User: The target is a Xanthomonas lipoprotein containing a SmpA/OmlA domain: MQTAQDFDATAWKSQRGVAFEDNTRIYMTEALKQVIHVGMRREDVIALLGPPDYTEKGEITSTDAYYLGISPYAADTQEYDIQYQDGKVVSHRTVQG
The starting binder is this nanobody: QWQLVESGGGLVQAGGSLRLSCTASGFTFSSALNGWYRQTAGNEREWVAFITRKGRTIYADSVKGRFTISRDNAKNTVYLQMNSLKPEDTAVYYCAAIWEGRGIRRHWGQGTPVTVSS

Modelled complex:
């Protein structure tokens, strides 16, 4: 049984608004990458993850950002960026925020 | 306008101690995550220590047990006490204030150089 890798949407959503140094989303990114796919509709991603912490809109694409927390591997503060074109995911990744 | 001013760097023998200070003006340190980073030539800045808004302290493994971060809210100042210094601690040390804005926001000091000689 491999429960530690299952994405827990309730746990993820509970971290909205938590200061990023206390945020536990940073420990969920491997599971998150397995449930977010290129081609998903933005409304479906938001149903799963809740509203983003902020959105950056460009002319052709938009990016929803979710604060993750502080990386345990001497990295810095991190966020998860999900980029959309025509309302569908075109990329998603952890970035240093 | 926001300013961060580091002080306390210098030359010290291996095994020695230094205390770095960072004083903020134009904002209140306790409203942000406060931290120390260090950088050697040709490398990216690396995290050293954070003190959270609630006062919890977090350290990189390479400095645990030797370095202590603290904050004096009345003086709007963050400190890094560096003990048992090693030549590999030689770097420019930067303090930073970090907060959630539109994205993760950072404000950096100018840096204070630390040289640890063998």
């Amino acid at each position: 049984m491999q429960t530690a890798q299952d994405f827990d949407a309730t746990a993820w959503k509970s971290q909205r608004g938590v200061a990023f140094e206390d945020n536990t989303r940073i420990y969920m990114t491997e599971a998150l990458k397995q449930v977010i796919h290129v081609g998903m509709r933005r409304e479906d991603v938001i149903a799963l993850l809740g509203p983003p912490d902020y959105t950056e809109k460009g002319e052709i694409t938009s990016t929803d950002a979710y604060y993750l927390g502080i990386s345990p591997y001497a990295a810095d503060t991190q966020e998860y960026d999900i980029q959309y074109q025509d309302g569908k995911v075109v990329s998603h990744r952890t970035v240093q925020g | 306008q926001w300013q961060l001013v580091e002080s306390g760097g210098g030359l010290v023998q291996a095994g020695g101690s230094l205390r770095l200070s960072c004083t903020a003006s134009g904002f209140t340190f306790s409203s942000a995550l406060n931290g120390w980073y260090r950088q050697t030539a040709g490398n990216e800045r690396e995290w050293v220590a954070f003190i959270t808004r609630k006062g919890r302290t977090i350290y990189a493994d390479s400095v645990k047990g030797r370095f202590t971060i603290s904050r004096d809210n009345a003086k709007n100042t963050v400190y890094l006490q560096m003990n048992s210094l090693k030549p590999e601690d030689t770097a420019v040390y930067y303090c930073a204030a970090i907060w959630e804005g539109r994205g993760i926001r950072r404000h950096w000091g100018q840096g204070t150089p630390v040289t640890v000689s063998s």
Where do they meet?

Reply: Numbering sequentially along each chain, the nanobody's CDR1 and CDR2 meet target Phe20, Glu21, Asp22 and Ile70. CDR3 reaches from that phenylalanine to the target's strand residues Tyr67 and Glu56, while the framework touches the target loop carrying Asp76. All structures and binding changes here come from computer prediction, not laboratory measurement.

User: If G103S+I104R were made, would binding suffer?

Reply: Yes, predicted binding suffers. In CDR3, Gly103 makes a backbone hydrogen bond to target Tyr67, and Ile104 rests against target Phe20, Tyr67 and Gly97. The mutant has no reliable placement. A charge may suit that aromatic patch poorly, but either mutation could be responsible.

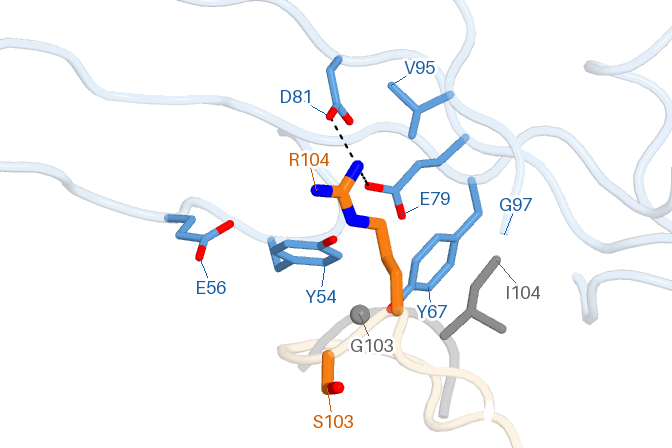
G103S+I104R near target Tyr54, Tyr67 and Glu79, with old side chains gray, new ones orange and target residues blue. Throughout, dashed lines are the polar contacts of just the one model drawn; only those that persist from model to model count as bonds in the text.

User: What's the verdict on G103L+I104S?

Reply: Unfavorable: weaker predicted binding, with no dependable pose. Leucine restricts the backbone that bonded to target Tyr67, and serine offers little of isoleucine's hydrophobic surface; either might matter.

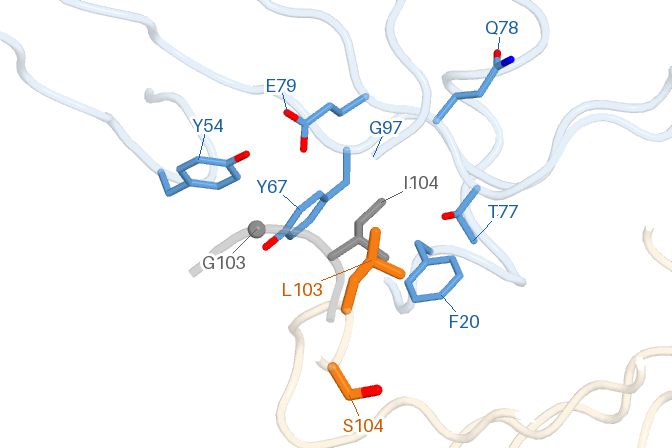
G103L+I104S laid onto the earlier pose, near target Phe20 and Tyr67.

User: Could you say whether T52Y is favorable?

Reply: No, it is predicted to be unfavorable. Thr52 in CDR2 lies against target Glu21. The mutant's position is uncertain, perhaps because a ring needs more room.

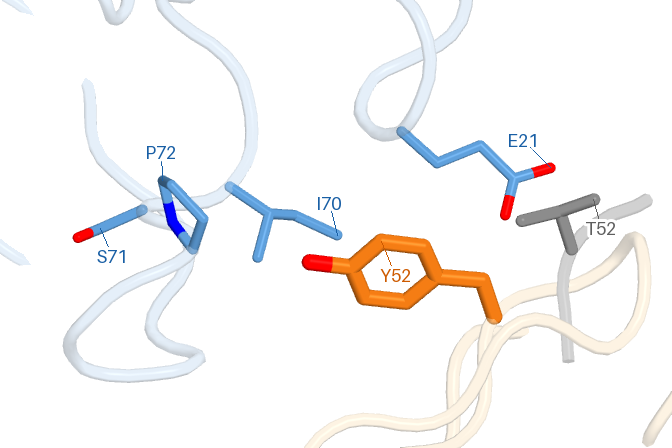
T52Y near target Glu21, Ile70 and Pro72.

User: Is binding impaired by R56F+E100M?

Reply: Yes, modelled binding is impaired, and no clear pose emerges. Phenylalanine cannot keep binder Arg56's salt bridge to target Asp22. Binder Glu100 sits near the like charge of target Glu21 but also hydrogen-bonds to target Phe20's backbone, so replacing it may cut both ways.

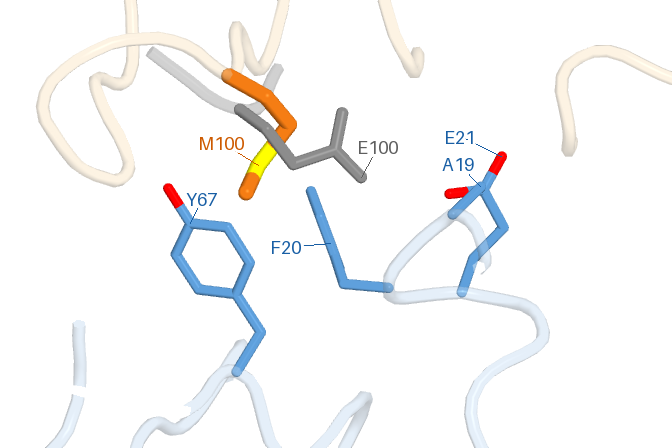
E100M laid onto the earlier pose, near target Phe20, Glu21 and Tyr67.

User: Say whether G101S hurts or helps.

Reply: It helps predicted binding greatly, and this mutant becomes the parent sequence. Gly101 in CDR3 had a backbone hydrogen bond to target Tyr67, which serine only grazes. Binder Arg102 gains packing against target Tyr54, while binder Tyr37 loses target Asp76. These contacts don't explain so large a gain; serine may favor a useful loop shape.

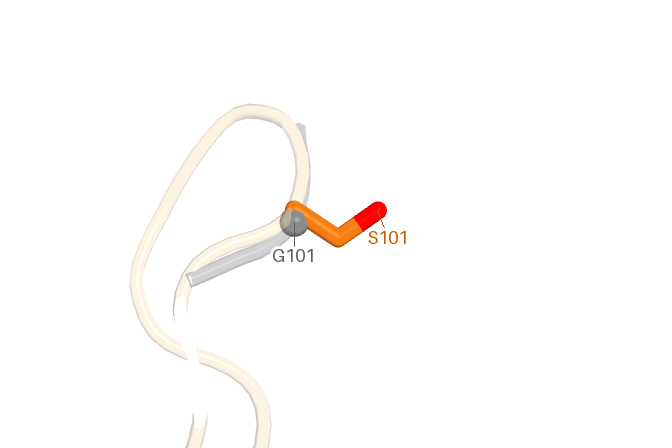
G101S, with no target residue close enough to draw.

User: Is I98W+R102Y likely to be harmful?

Reply: Yes, it is predicted to be very harmful. In CDR3, Ile98 touches target Phe20, and Arg102 pairs with target Glu56. The mutant cannot be placed reliably; crowding by tryptophan or the lost charge could be why.

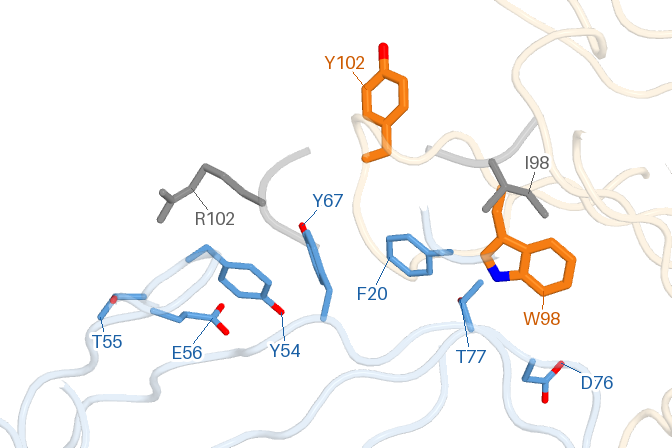
I98W+R102Y near target Phe20, Tyr54 and Glu56.

User: Would binding suffer with G103R?

Reply: Yes, computed binding suffers. Where glycine bonded to target Tyr67, arginine hydrogen-bonds to target Tyr54 and forms salt bridges with target Glu56, Glu79 and Asp81. These attractive contacts don't explain the decline.

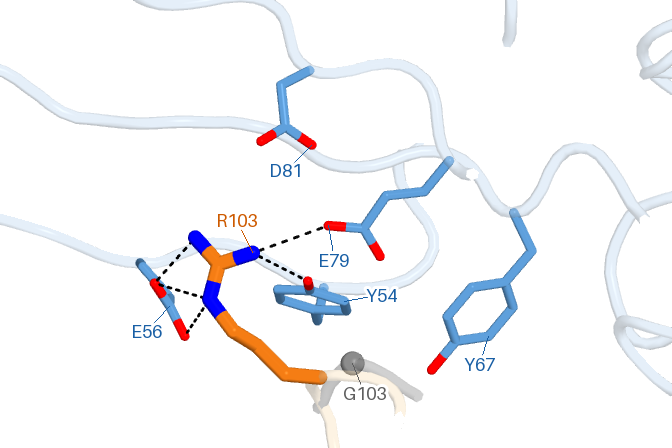
G103R near target Tyr54, Glu56, Glu79 and Asp81.

User: What's the verdict on R56N+G103I?

Reply: Much weaker predicted binding, without a trustworthy pose. Asparagine lacks the charge that paired binder Arg56 with target Asp22, and branched isoleucine may distort CDR3 beside target Tyr67.

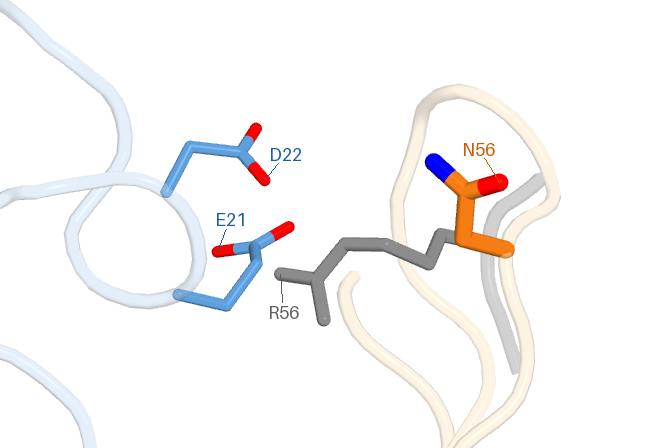
R56N laid onto the earlier pose, near target Glu21 and Asp22.

User: Is E100A+G103R+R106K a favorable change?

Reply: Yes, predicted binding improves, making this the parent sequence. Binder Ala100 gives up a hydrogen bond but still touches target Phe20 and Tyr67, with no negative charge beside target Glu21. Binder Arg103 again bridges the three strand acids, while Lys106 keeps the salt bridge to target Asp76 but loses the bond to target Thr77. Since G103R alone hurt, the accompanying mutations evidently matter, possibly by relieving repulsion.

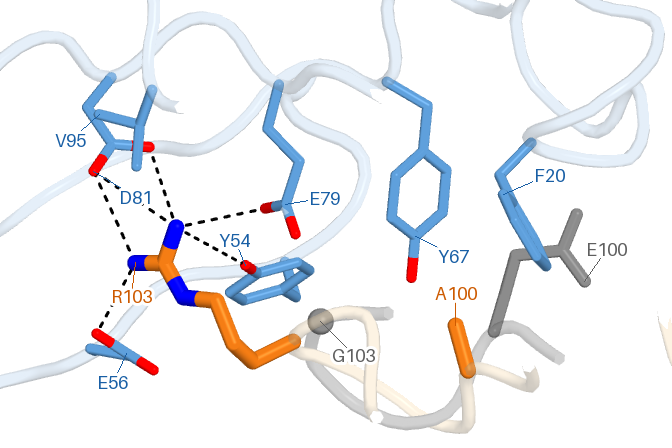
E100A+G103R near target Phe20, Tyr67, Glu56, Glu79 and Asp81.

User: Does R103W impair binding?

Reply: Yes, severely in the prediction, leaving the pose unresolved. Tryptophan cannot replace arginine's salt bridges to target Glu56, Glu79 and Asp81, suggesting that this parent sequence relies on them or cannot fit the ring.

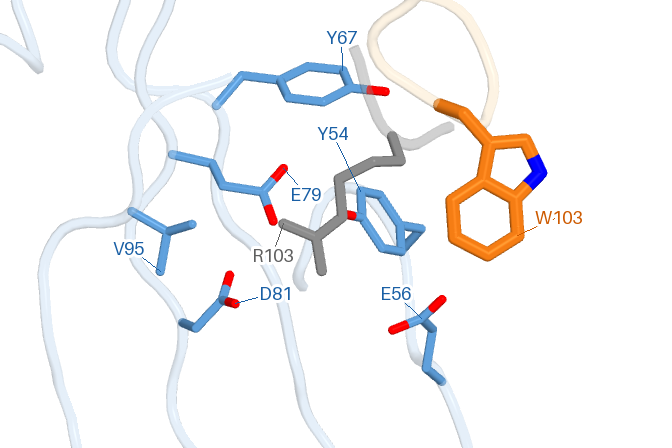
R103W near target Glu56, Glu79 and Asp81.

User: Does I98F+R102P hurt or help?

Reply: It hurts predicted binding badly. Binder Phe98 keeps target Phe20 and adds target Thr77, but Pro102 loses arginine's hydrogen bond to the target's Thr55 backbone. Binder Ala100 also leaves target Tyr67, and binder Arg103 loses its bond to target Tyr54, suggesting that CDR3 shifts.

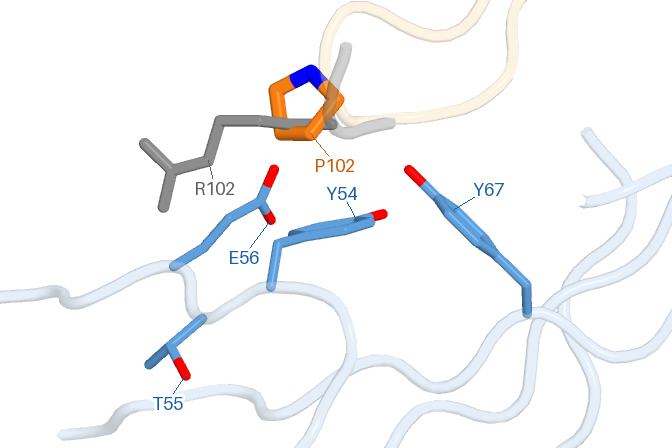
R102P near target Tyr54, Thr55 and Tyr67.

User: Is L33A+R53Y+R103H likely to do harm?

Reply: Yes, great harm is expected, and no convincing pose appears. Binder Leu33 touched target Phe20, Glu21 and Ile70, while binder Arg53 paired with that glutamate and Arg103 with the strand acids. Reduced packing and lost charges may all contribute.

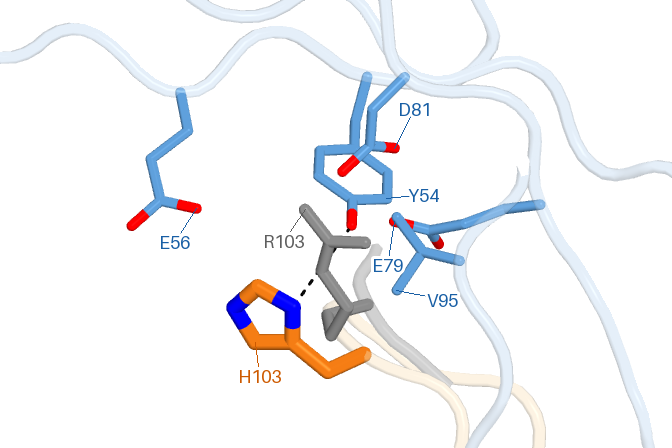
R103H near target Glu56, Glu79 and Asp81.

User: If L33I+F50L+R103G were made, would binding suffer?

Reply: Yes, predicted binding falls, and the nanobody sits differently. Its Ile33 trades target Phe20 and Glu21 for Asp76, and its residue 50 moves from target Ile70 to Phe20. Its Gly103 merely brushes target Pro72, so arginine's lost salt bridges may have helped hold the orientation.

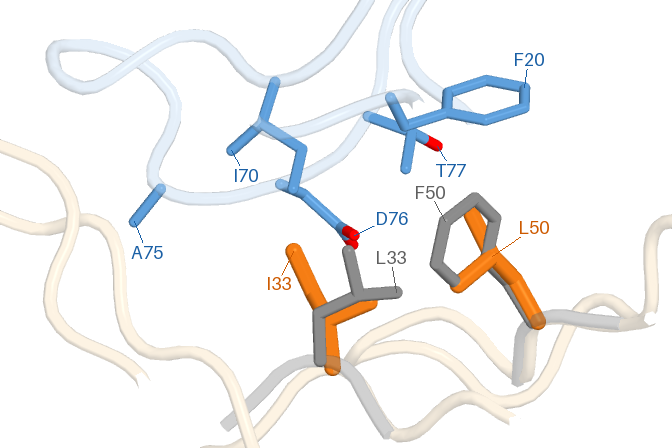
L33I+F50L with the old binder laid onto the new pose, near target Phe20, Ile70 and Asp76.

User: What's the verdict on I58L?

Reply: Indifferent: no real predicted change, so the parent sequence stays. Both side chains at this CDR2 position meet target Ile70, which seems to accept either hydrophobic shape.

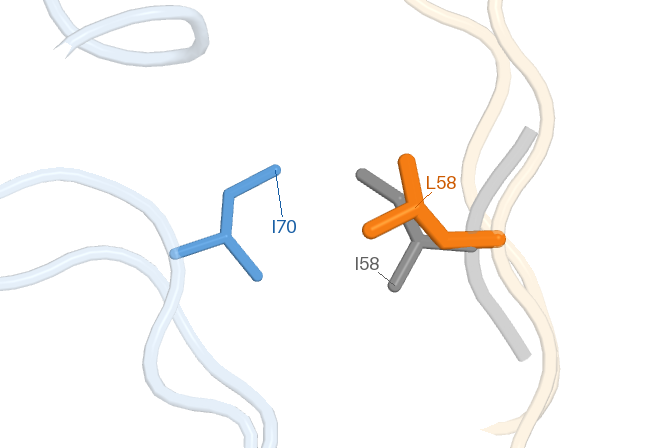
I58L beside target Ile70.

User: Could you say whether R105K is favorable?

Reply: It is predicted to be neutral and is not kept. Neither side chain at this CDR3 position makes lasting contact with the target.

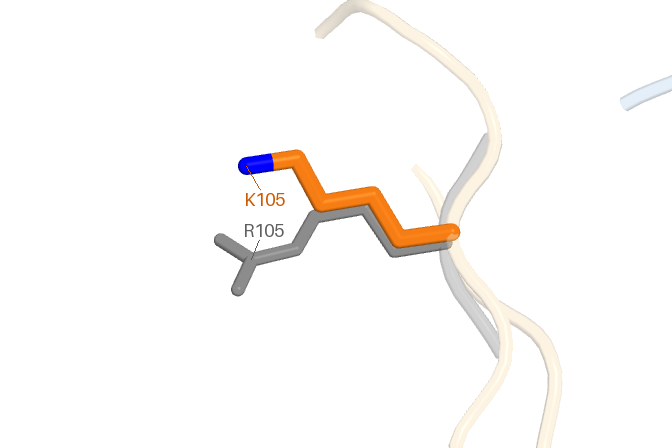
R105K, with no target residue near enough to show.

User: Is binding impaired by I58L+I104Y?

Reply: Yes, predicted binding drops sharply, with no settled pose. Binder Ile104 nestles among target Phe20, Tyr67, Thr77, Glu79 and Gly97. Because I58L alone was neutral, tyrosine is the likely cause, probably through its bulk.

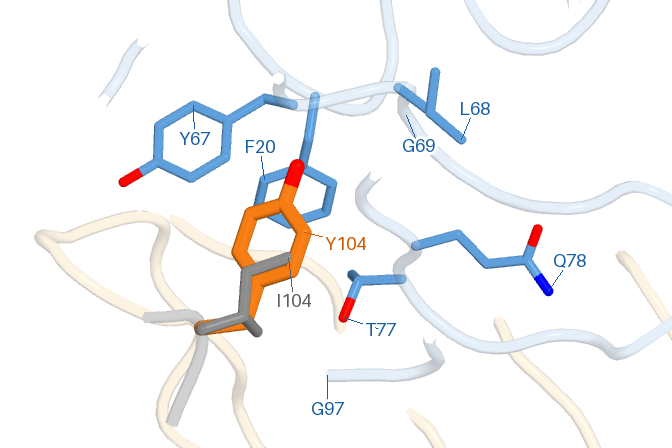
I104Y near target Phe20, Tyr67, Thr77 and Gly97.

User: Say whether F29L+L33V hurts or helps.

Reply: It helps predicted binding, and both CDR1 mutations join the parent sequence. Binder residue 29 has no persistent target contact before or after. Binder Val33 keeps target Phe20 and Glu21 but loses Ile70, while binder Lys106 gains packing against target Gly97. The contacts offer no clear explanation, and neither mutation can take sole credit.

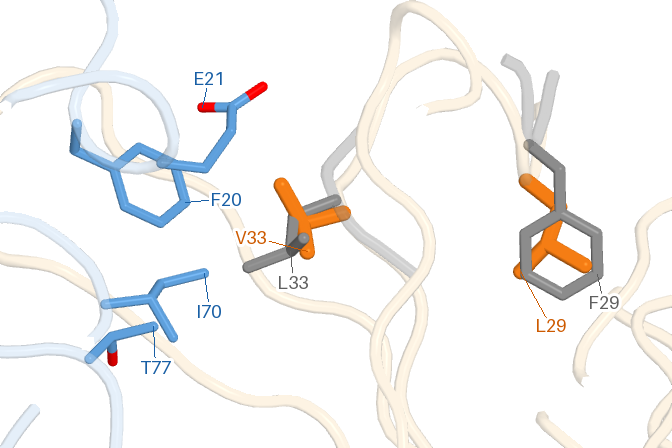
F29L+L33V with target Phe20, Glu21 and Ile70.

User: Is R53M+R56L likely to be harmful?

Reply: Yes, computed binding is far weaker, and the placement is uncertain. These CDR2 arginines paired with target Glu21 and Asp22, respectively. Hydrophobic replacements probably leave that acidic helix without partners.

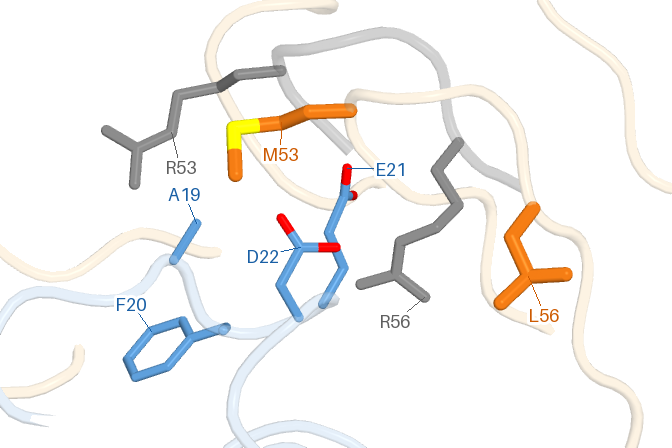
R53M+R56L near target Glu21 and Asp22.

User: Would binding suffer with I104V?

Reply: Yes, predicted binding suffers. Valine keeps the backbone hydrogen bond to target Glu79 and most of the packing, but no longer reaches target Thr77. One carbon shorter, it probably underfills the pocket.

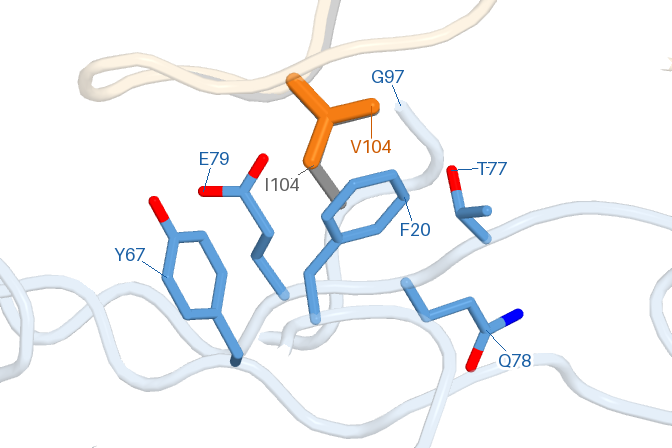
I104V near target Phe20, Tyr67, Thr77 and Glu79.

User: Which design is best overall?

Reply: The one carrying F29L+L33V+E100A+G101S+G103R+R106K, which has a confidently modelled interface and far better predicted binding than the start: QWQLVESGGGLVQAGGSLRLSCTASGFTLSSAVNGWYRQTAGNEREWVAFITRKGRTIYADSVKGRFTISRDNAKNTVYLQMNSLKPEDTAVYYCAAIWASRRIRKHWGQGTPVTVSS

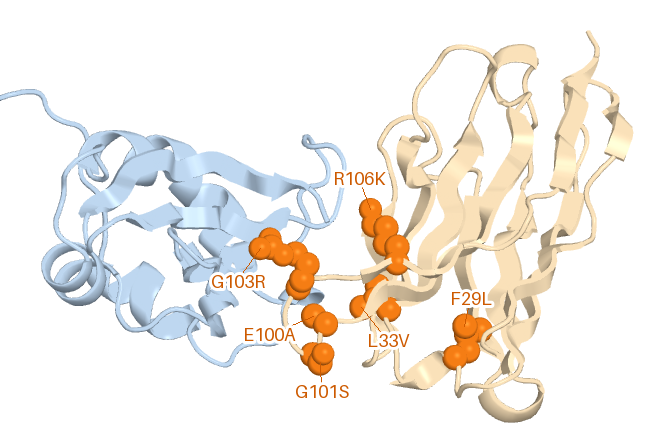
The final complex, with the target pale blue, the binder pale orange and mutated side chains as orange spheres.

User: What does this target want from a binder?

Reply: The predictions favor positive charges around a snug hydrophobic center. Binder Arg53 and Arg56 meet target Glu21 and Asp22, and binder Lys106 meets target Asp76. Binder Arg103 engages target Glu56, Glu79 and Asp81, though it was favored only alongside E100A+R106K.

In the center, the binder's Val33, Ile98, Ala100 and Ile104 supply modest aliphatic side chains around target Phe20, while its Tyr37, Trp47 and Phe50 cover the target loop from Ile70 to Asp76. Serine is strongly favored over glycine at binder position 101 despite scant contact.

The predictions argue against stripping the interface arginines, putting bulky rings at binder positions 52, 103 or 104 (and possibly 98), or shortening the binder's Ile104.